Q: The target is glutaredoxin from Chloropicon, possibly one domain of it: MPPKVILYTSSVSFGASTRGHTSNMKHILDSKGVKYEEVDLATNRERADEMVKVSGGERKLPQLHVDEKSYGGWDSVQELEDCGELSKILQV

The starting binder is a nanobody: QVQLVESGGGLVQTGGSLRLSCAASGRTSSLRVAGWFRQAPGKEREFVSSIYFKLDLTFYANSVKGRFTISRDNAKNTVYLQMNSLKAEDTAVYYCAAGSSLSAVMRGRRGENYWGQGTQVTVSS

This is the structural model for those sequences.
């Protein structure tokens, strides 16, 4: 069964690094052929509570969730890719 | 400077259990990852398990999945390896490794990680 993948973003980002991290997250998911739901918290403000609940309080964006577990932002995802674990988590 | 000290090794019969500990001391604030490797006589050191501190994510070699559990106690700067259902092929010297890079720890690179001196685990039938 494919995993449930959600990428939490904001189209109204404060800071260039957040926009760069969001672009990197989208690129790596797209390059791996991962089907995901993008949740823009700028237009889906009510969805922030679910993100924070699953992550145990983490509010930083972008944030990747797979099967109701947070894998954090670009820094964490990059570490997972560098060690070859990201594709296993995404089941691709 | 970081020092890692393993303990908890010993002799156990097949099917038994052991819990290894790896205590870290010194300048531990830069550590992001810890893990376990093992080396049997005549074999190369192989990856067993690791834990990525930020998200408490755990990783296991296929040969130990379901039998071994890695965990961490932040307050004690200590990482544990609970080894259950032990088999003769688990006999080895077990080494603790720690560092700041998940890939470096998982690949077992000597120059990028801190290492303990090892603890012997012997599984007899």

Where do they meet?

A: On the target's helical residues S76, E79, L80, D82, C83 and E85, and its strand residues K69, S70, Y71 and G72. The nanobody reaches them with its CDR2 and CDR3 loops. Numbering is sequential along each chain, with no antibody scheme. All structures and binding effects here are computed, not measured.

Q: Each round mutates the baseline, the best binder so far. What does Y52W/L57Q do?

A: In CDR2, Y52 rests on target S76, and L57 on target Y71 and L80. Predicted affinity is about the same, so the baseline stays. W52 adds target E79 and L80, Q57 trades target L80 for K69, and binder S103 loses target D82. Gains and losses may cancel.

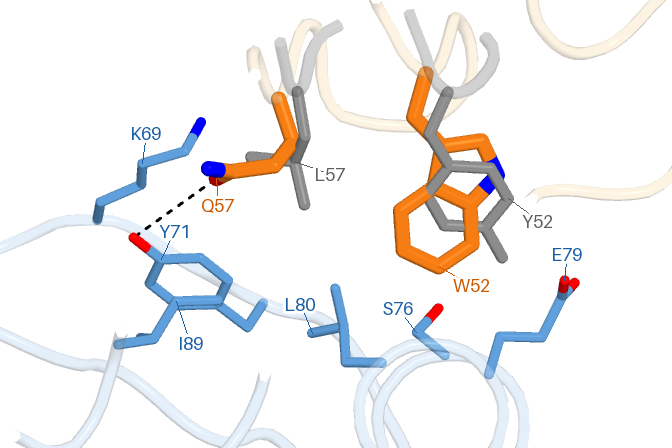
Y52W/L57Q is shown near target K69, Y71, S76, E79 and L80, with old side chains gray, new ones orange and target residues blue. The close-ups each come from a single predicted structure, whose polar contacts are dashed; a bond that most other predictions lack is treated as absent in the text.

Q: What about S100A?

A: S100, in CDR3, only grazes target E79. The variant is about level by the score and is not kept. Alanine grazes the same residue, suggesting that the hydroxyl contributes little.

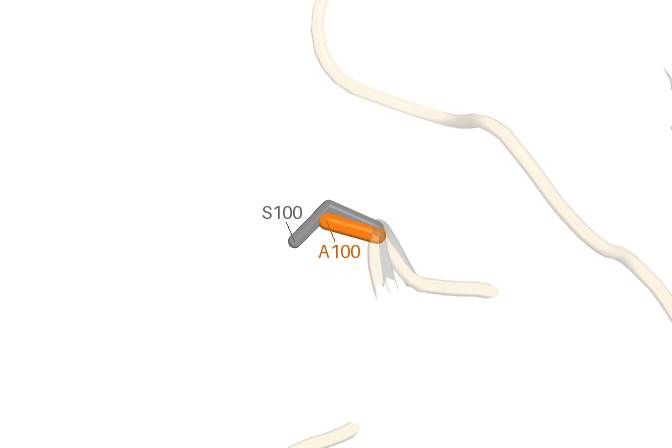
S100A is shown with no target residue close enough to draw.

Q: And L55A/F59H?

A: In CDR2, L55 lies against target Y71, and F59 against target L80 and E85. The pair is predicted to bind far more weakly. No reliable bound arrangement emerges. Both mutations reduce hydrophobic surface, a plausible cause, but this round cannot separate them.

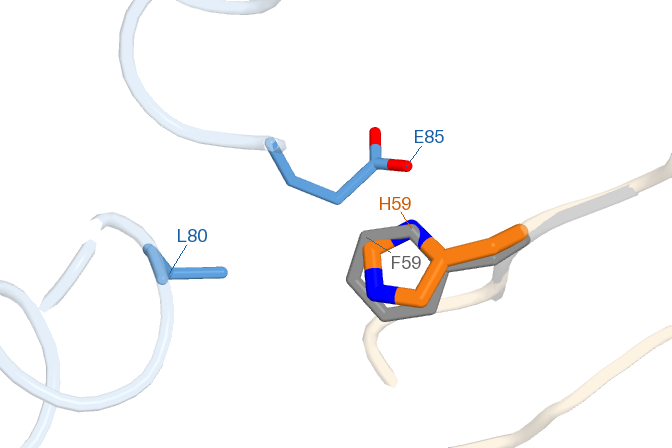
F59H is overlaid on the baseline's pose beside target L80 and E85.

Q: How does L102F fare?

A: L102, in CDR3, touches target E79 and C83, and its backbone hydrogen-bonds to that glutamate. The mutation is expected to reduce affinity. The variant cannot be placed with confidence; perhaps a rigid ring fits poorly where leucine sits.

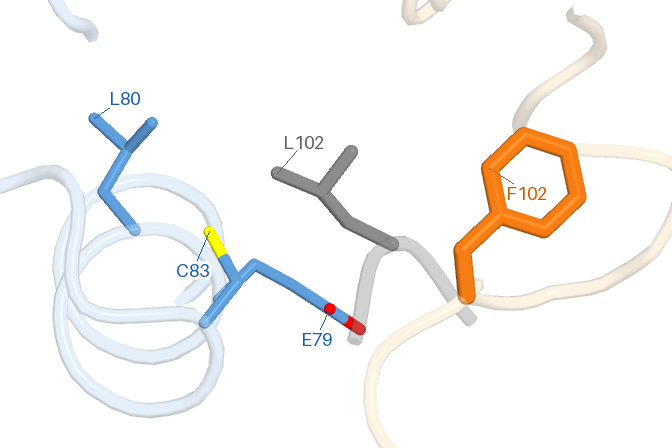
L102F is overlaid on the baseline's pose near target E79, L80 and C83.

Q: What does F59H do alone?

A: It replaces the ring lying on target L80 and E85, and predicted affinity is far lower. Again the binding geometry is uncertain. Histidine is smaller and more polar, so it probably covers the target's leucine poorly. This mutation suffices for a large loss, leaving the effect of L55A unknown.

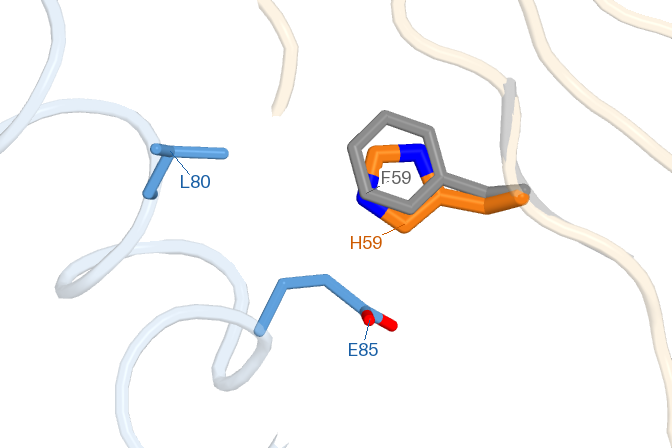
F59H alone is superimposed on the baseline's pose, with target L80 and E85.

Q: What happens with Y52I?

A: Y52 leans on target S76. The variant is inferior by the score. I52 finds no lasting contact, binder L57 loses target L80, and binder S103 loses target D82, although binder K54 gains a salt bridge to target E58. The tyrosine may help seat the whole interface.

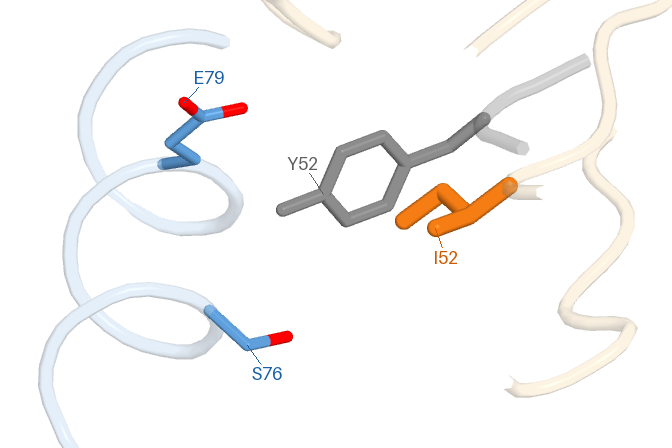
Y52I is shown with target S76 and E79.

Q: And L55K?

A: L55 sits against the ring of target Y71. The lysine variant is expected to be a far weaker binder. It has no dependable placement on the target. A likely reason is that burying a charge against an aromatic ring means shedding water, a cost leucine avoids.

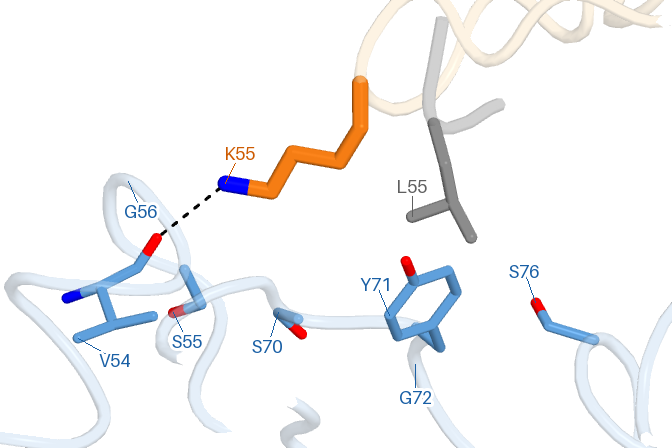
L55K is shown among target residues including S70, Y71, G72 and S76.

Q: What comes of S101R?

A: S101, in CDR3, just brushes target E79. The variant is predicted to bind more tightly and becomes the baseline. R101 lies along target E79 and forms salt bridges with both E79 and D82. Its length and positive charge apparently reach acidic groups that serine leaves unused.

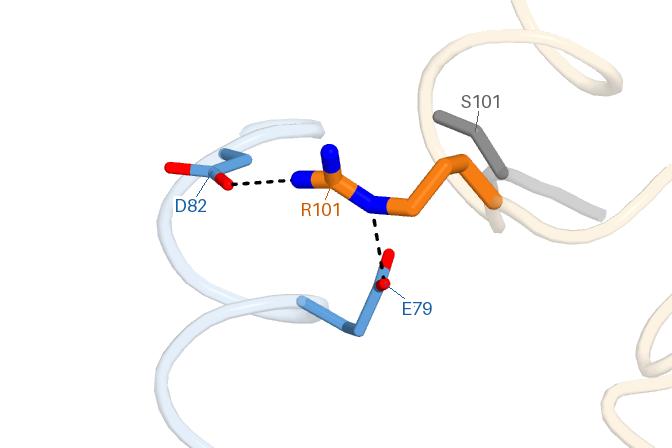
S101R is shown with target E79 and D82.

Q: On that baseline, what does S103Y do?

A: S103, also in CDR3, nestles against target D82 and C83. Predicted affinity is lower. Tyrosine touches the same pair, but binder R101 loses its packing on target E79 and both salt bridges. The bulky ring may displace the nearby arginine.

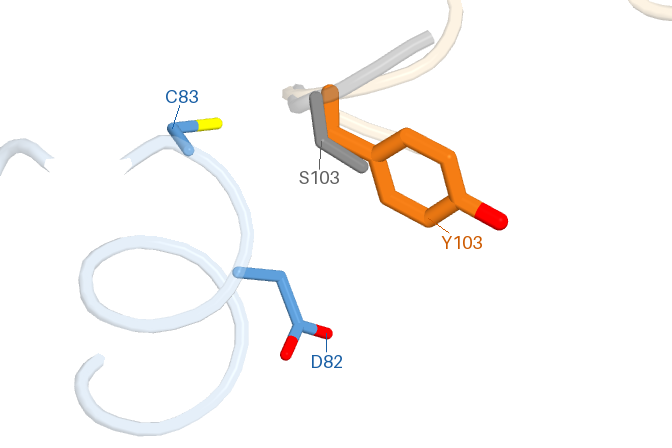
S103Y is shown beside target D82 and C83.

Q: How about L57W?

A: L57 spans target Y71 and L80. The mutation is expected to reduce affinity greatly. W57 keeps both and adds target S76, but binder Y52 loses that serine, and binder R101 loses its packing and salt bridge with target E79. Tryptophan seems to gain its contact by crowding out others.

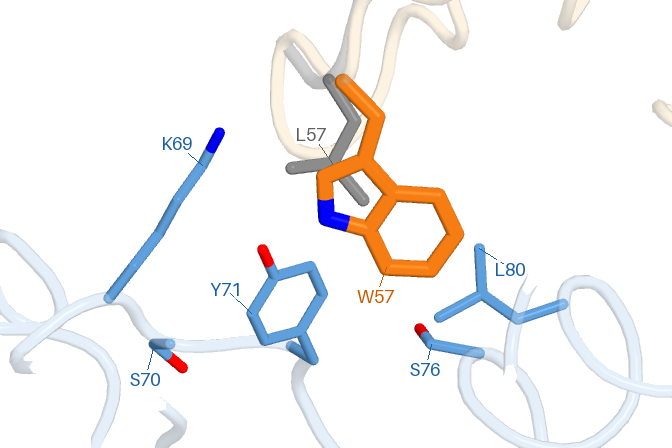
L57W is shown with target K69, S70, Y71, S76 and L80.

Q: And L57F/M106F?

A: L57 contacts target Y71 and L80, while M106, in CDR3, contacts target C83 and E85. The pair is far inferior by the score. Both phenylalanines keep the same partners, so the contacts do not explain the loss, and neither mutation can be singled out.

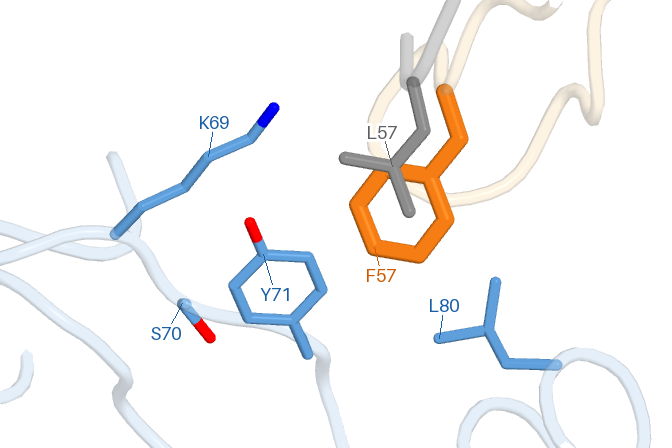
L57F is shown with target K69, S70, Y71 and L80.

Q: What is the effect of R101W?

A: R101 rests on target E79 and pairs with the charges of target E79 and D82. The variant is predicted to bind far more weakly. Tryptophan still touches the glutamate but cannot form salt bridges, which suggests that charge matters more here than bulk.

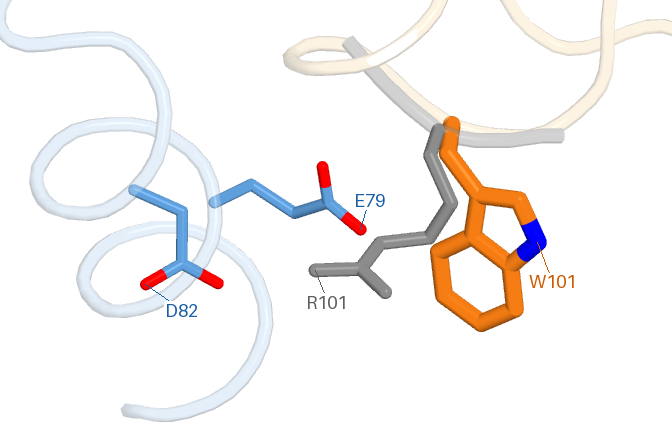
R101W is shown near target E79 and D82.

Q: What about L102G/S103W?

A: L102 has its backbone hydrogen bond to target E79 and touches E79 and C83; S103 meets target D82 and C83. Predicted affinity is far lower, and the model settles on no convincing complex. Glycine removes packing and may loosen the loop, while tryptophan may crowd it. Either or both could be responsible.

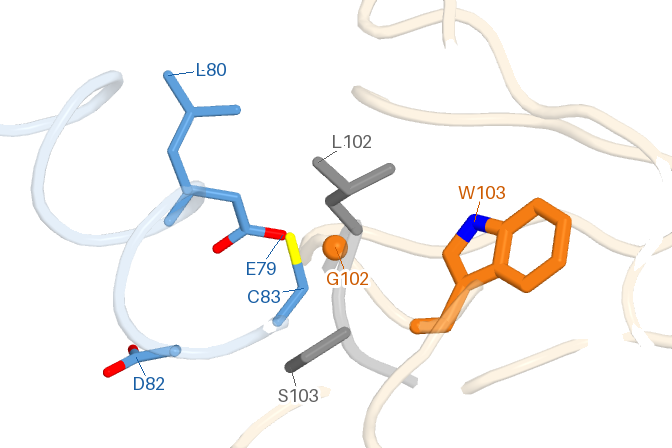
L102G/S103W is shown with target E79, L80, D82 and C83.

Q: How does V33A fare?

A: V33, in CDR1, has no consistent contact with the target. The mutation is expected to enhance affinity and joins S101R in the baseline. A33 has no such contact either, so the interface offers no explanation. An indirect effect on loop packing is possible.

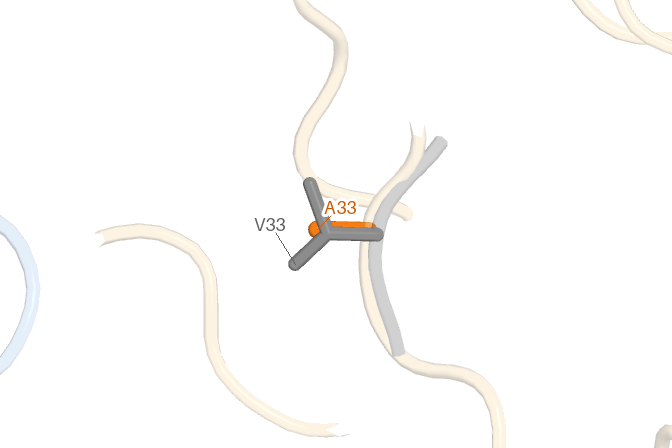
V33A is shown with no target residue within drawing range.

Q: And L102V?

A: In this baseline, L102 lies on target C83 and hydrogen-bonds through its backbone to target E79. The variant is expected to be a much weaker binder. Valine touches the glutamate but loses both the bond and the cysteine contact. Being shorter and branched next to the backbone, it may lack reach and shift the loop.

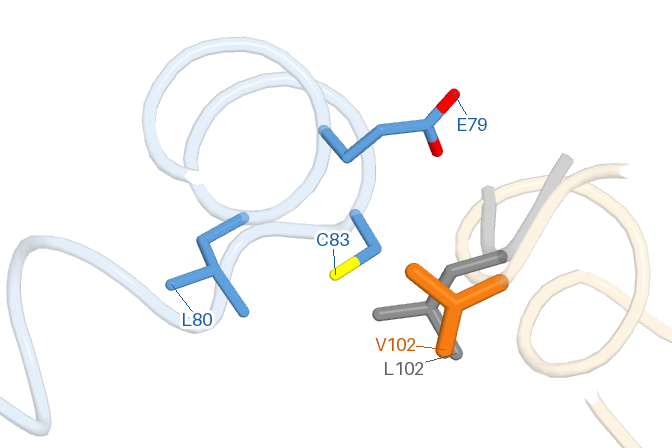
L102V is shown near target E79, L80 and C83.

Q: What does S100A do on the current baseline?

A: S100 still only skims target E79. Predicted affinity is essentially unchanged, and serine stays. Alanine's contact is just as marginal, consistent with a position at the fringe of the interface.

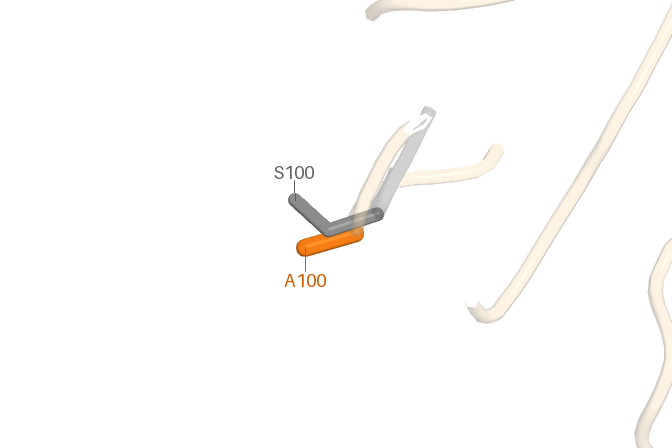
S100A is shown without target residues, none being near enough.

Q: What happens with Y52R?

A: Y52 now hydrogen-bonds to target S76 as well as resting on it. The variant is predicted to bind more weakly. R52 keeps both interactions and adds a salt bridge to target E79, while binder L55 and L102 gain target S70 and E79, respectively. However, binder L57, R101 and S103 lose their packing against target L80, E79 and D82, in that order. Those losses may outweigh the new charge pair.

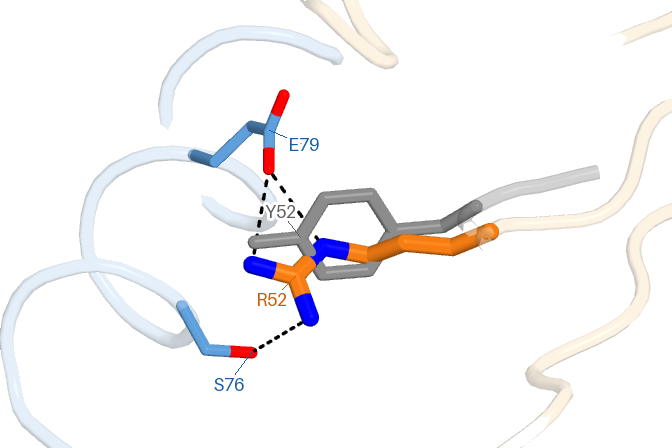
Y52R is shown with target S76 and E79.

Q: How about R32G/S103A?

A: R32, in CDR1, makes no lasting target contact. S103 touches target D82 and C83, and here its backbone hydrogen-bonds to target E79. The pair is superior by the score and becomes the baseline. A103 preserves those interactions, G32 still has no stable partner, and binder M106 loses target E85, so the contacts leave the gain unexplained. Alanine might suit a snug spot, or glycine might relax CDR1, but neither is tested alone.

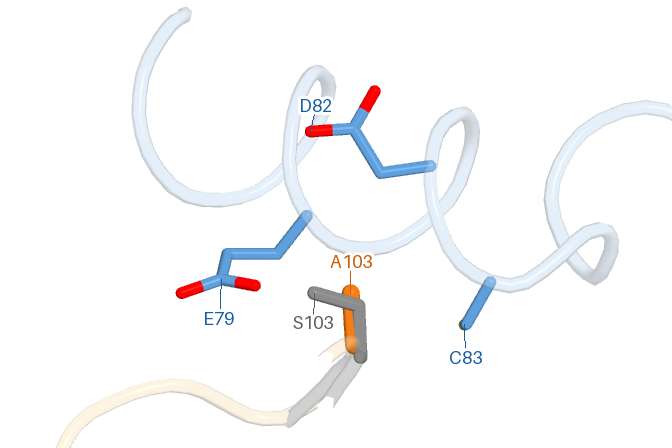
S103A is shown with target E79, D82 and C83.

Q: And F59R/R101T?

A: F59 covers target L80 and E85; R101 lies on target E79 and forms salt bridges to E79 and D82. The pair is expected to reduce affinity sharply. R59 gains a salt bridge to target E85 but leaves L80 and approaches the like charge of target K88. T101 touches target E79 without either bridge. The hydrogen bonds from binder Y52 and A103 also disappear. Both mutations plausibly contribute, in unknown shares.

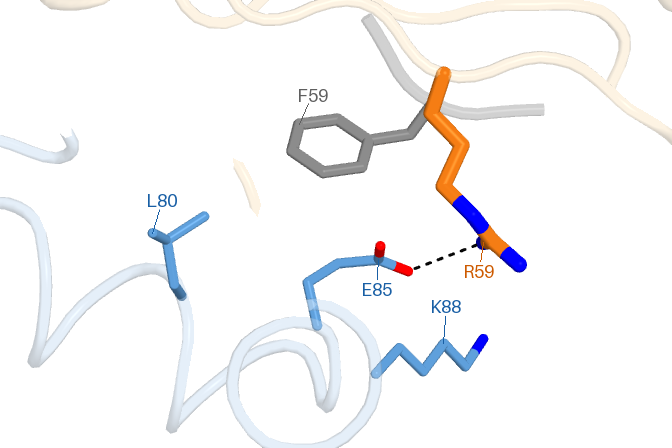
F59R is shown with target L80, E85 and K88.

Q: Which design is best overall?

A: The one carrying R32G/V33A/S101R/S103A. It is far superior to the start by the score, and its interface is predicted with confidence.

Its sequence is: QVQLVESGGGLVQTGGSLRLSCAASGRTSSLGAAGWFRQAPGKEREFVSSIYFKLDLTFYANSVKGRFTISRDNAKNTVYLQMNSLKAEDTAVYYCAAGSRLAAVMRGRRGENYWGQGTQVTVSS

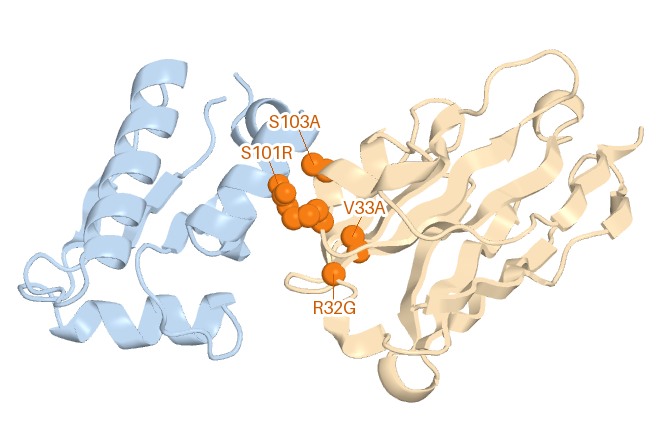
The final complex is shown with the target pale blue, the binder pale orange and the side chains that differ from the start as orange spheres.

Q: What does this target want from a binder?

A: The predictions favor hydrophobic cover from CDR2 and a well-placed positive charge from CDR3. In CDR2, that means leucines at 55 and 57 against target Y71, with L57 and F59 covering target L80. Position 52 appears to prefer an aromatic ring: tyrosine hydrogen-bonds to target S76 and also touches target E79 in the final design.

In CDR3, they favor arginine at 101 to pair with target E79 and D82, leucine at 102, and a small residue at 103. Binder L102 and A103 both hydrogen-bond to target E79 through their backbones and, with binder M106, gather around target C83. Smaller CDR1 residues accompany the gains without steady target contact, though only V33A is supported on its own.

The predictions argue against lysine at 55, histidine at 59, tryptophan at 57, losing the charge at 101, reshaping the leucine at 102 and adding bulk at 103. An extra contact or salt bridge does not appear to pay when it disturbs the packing already in place.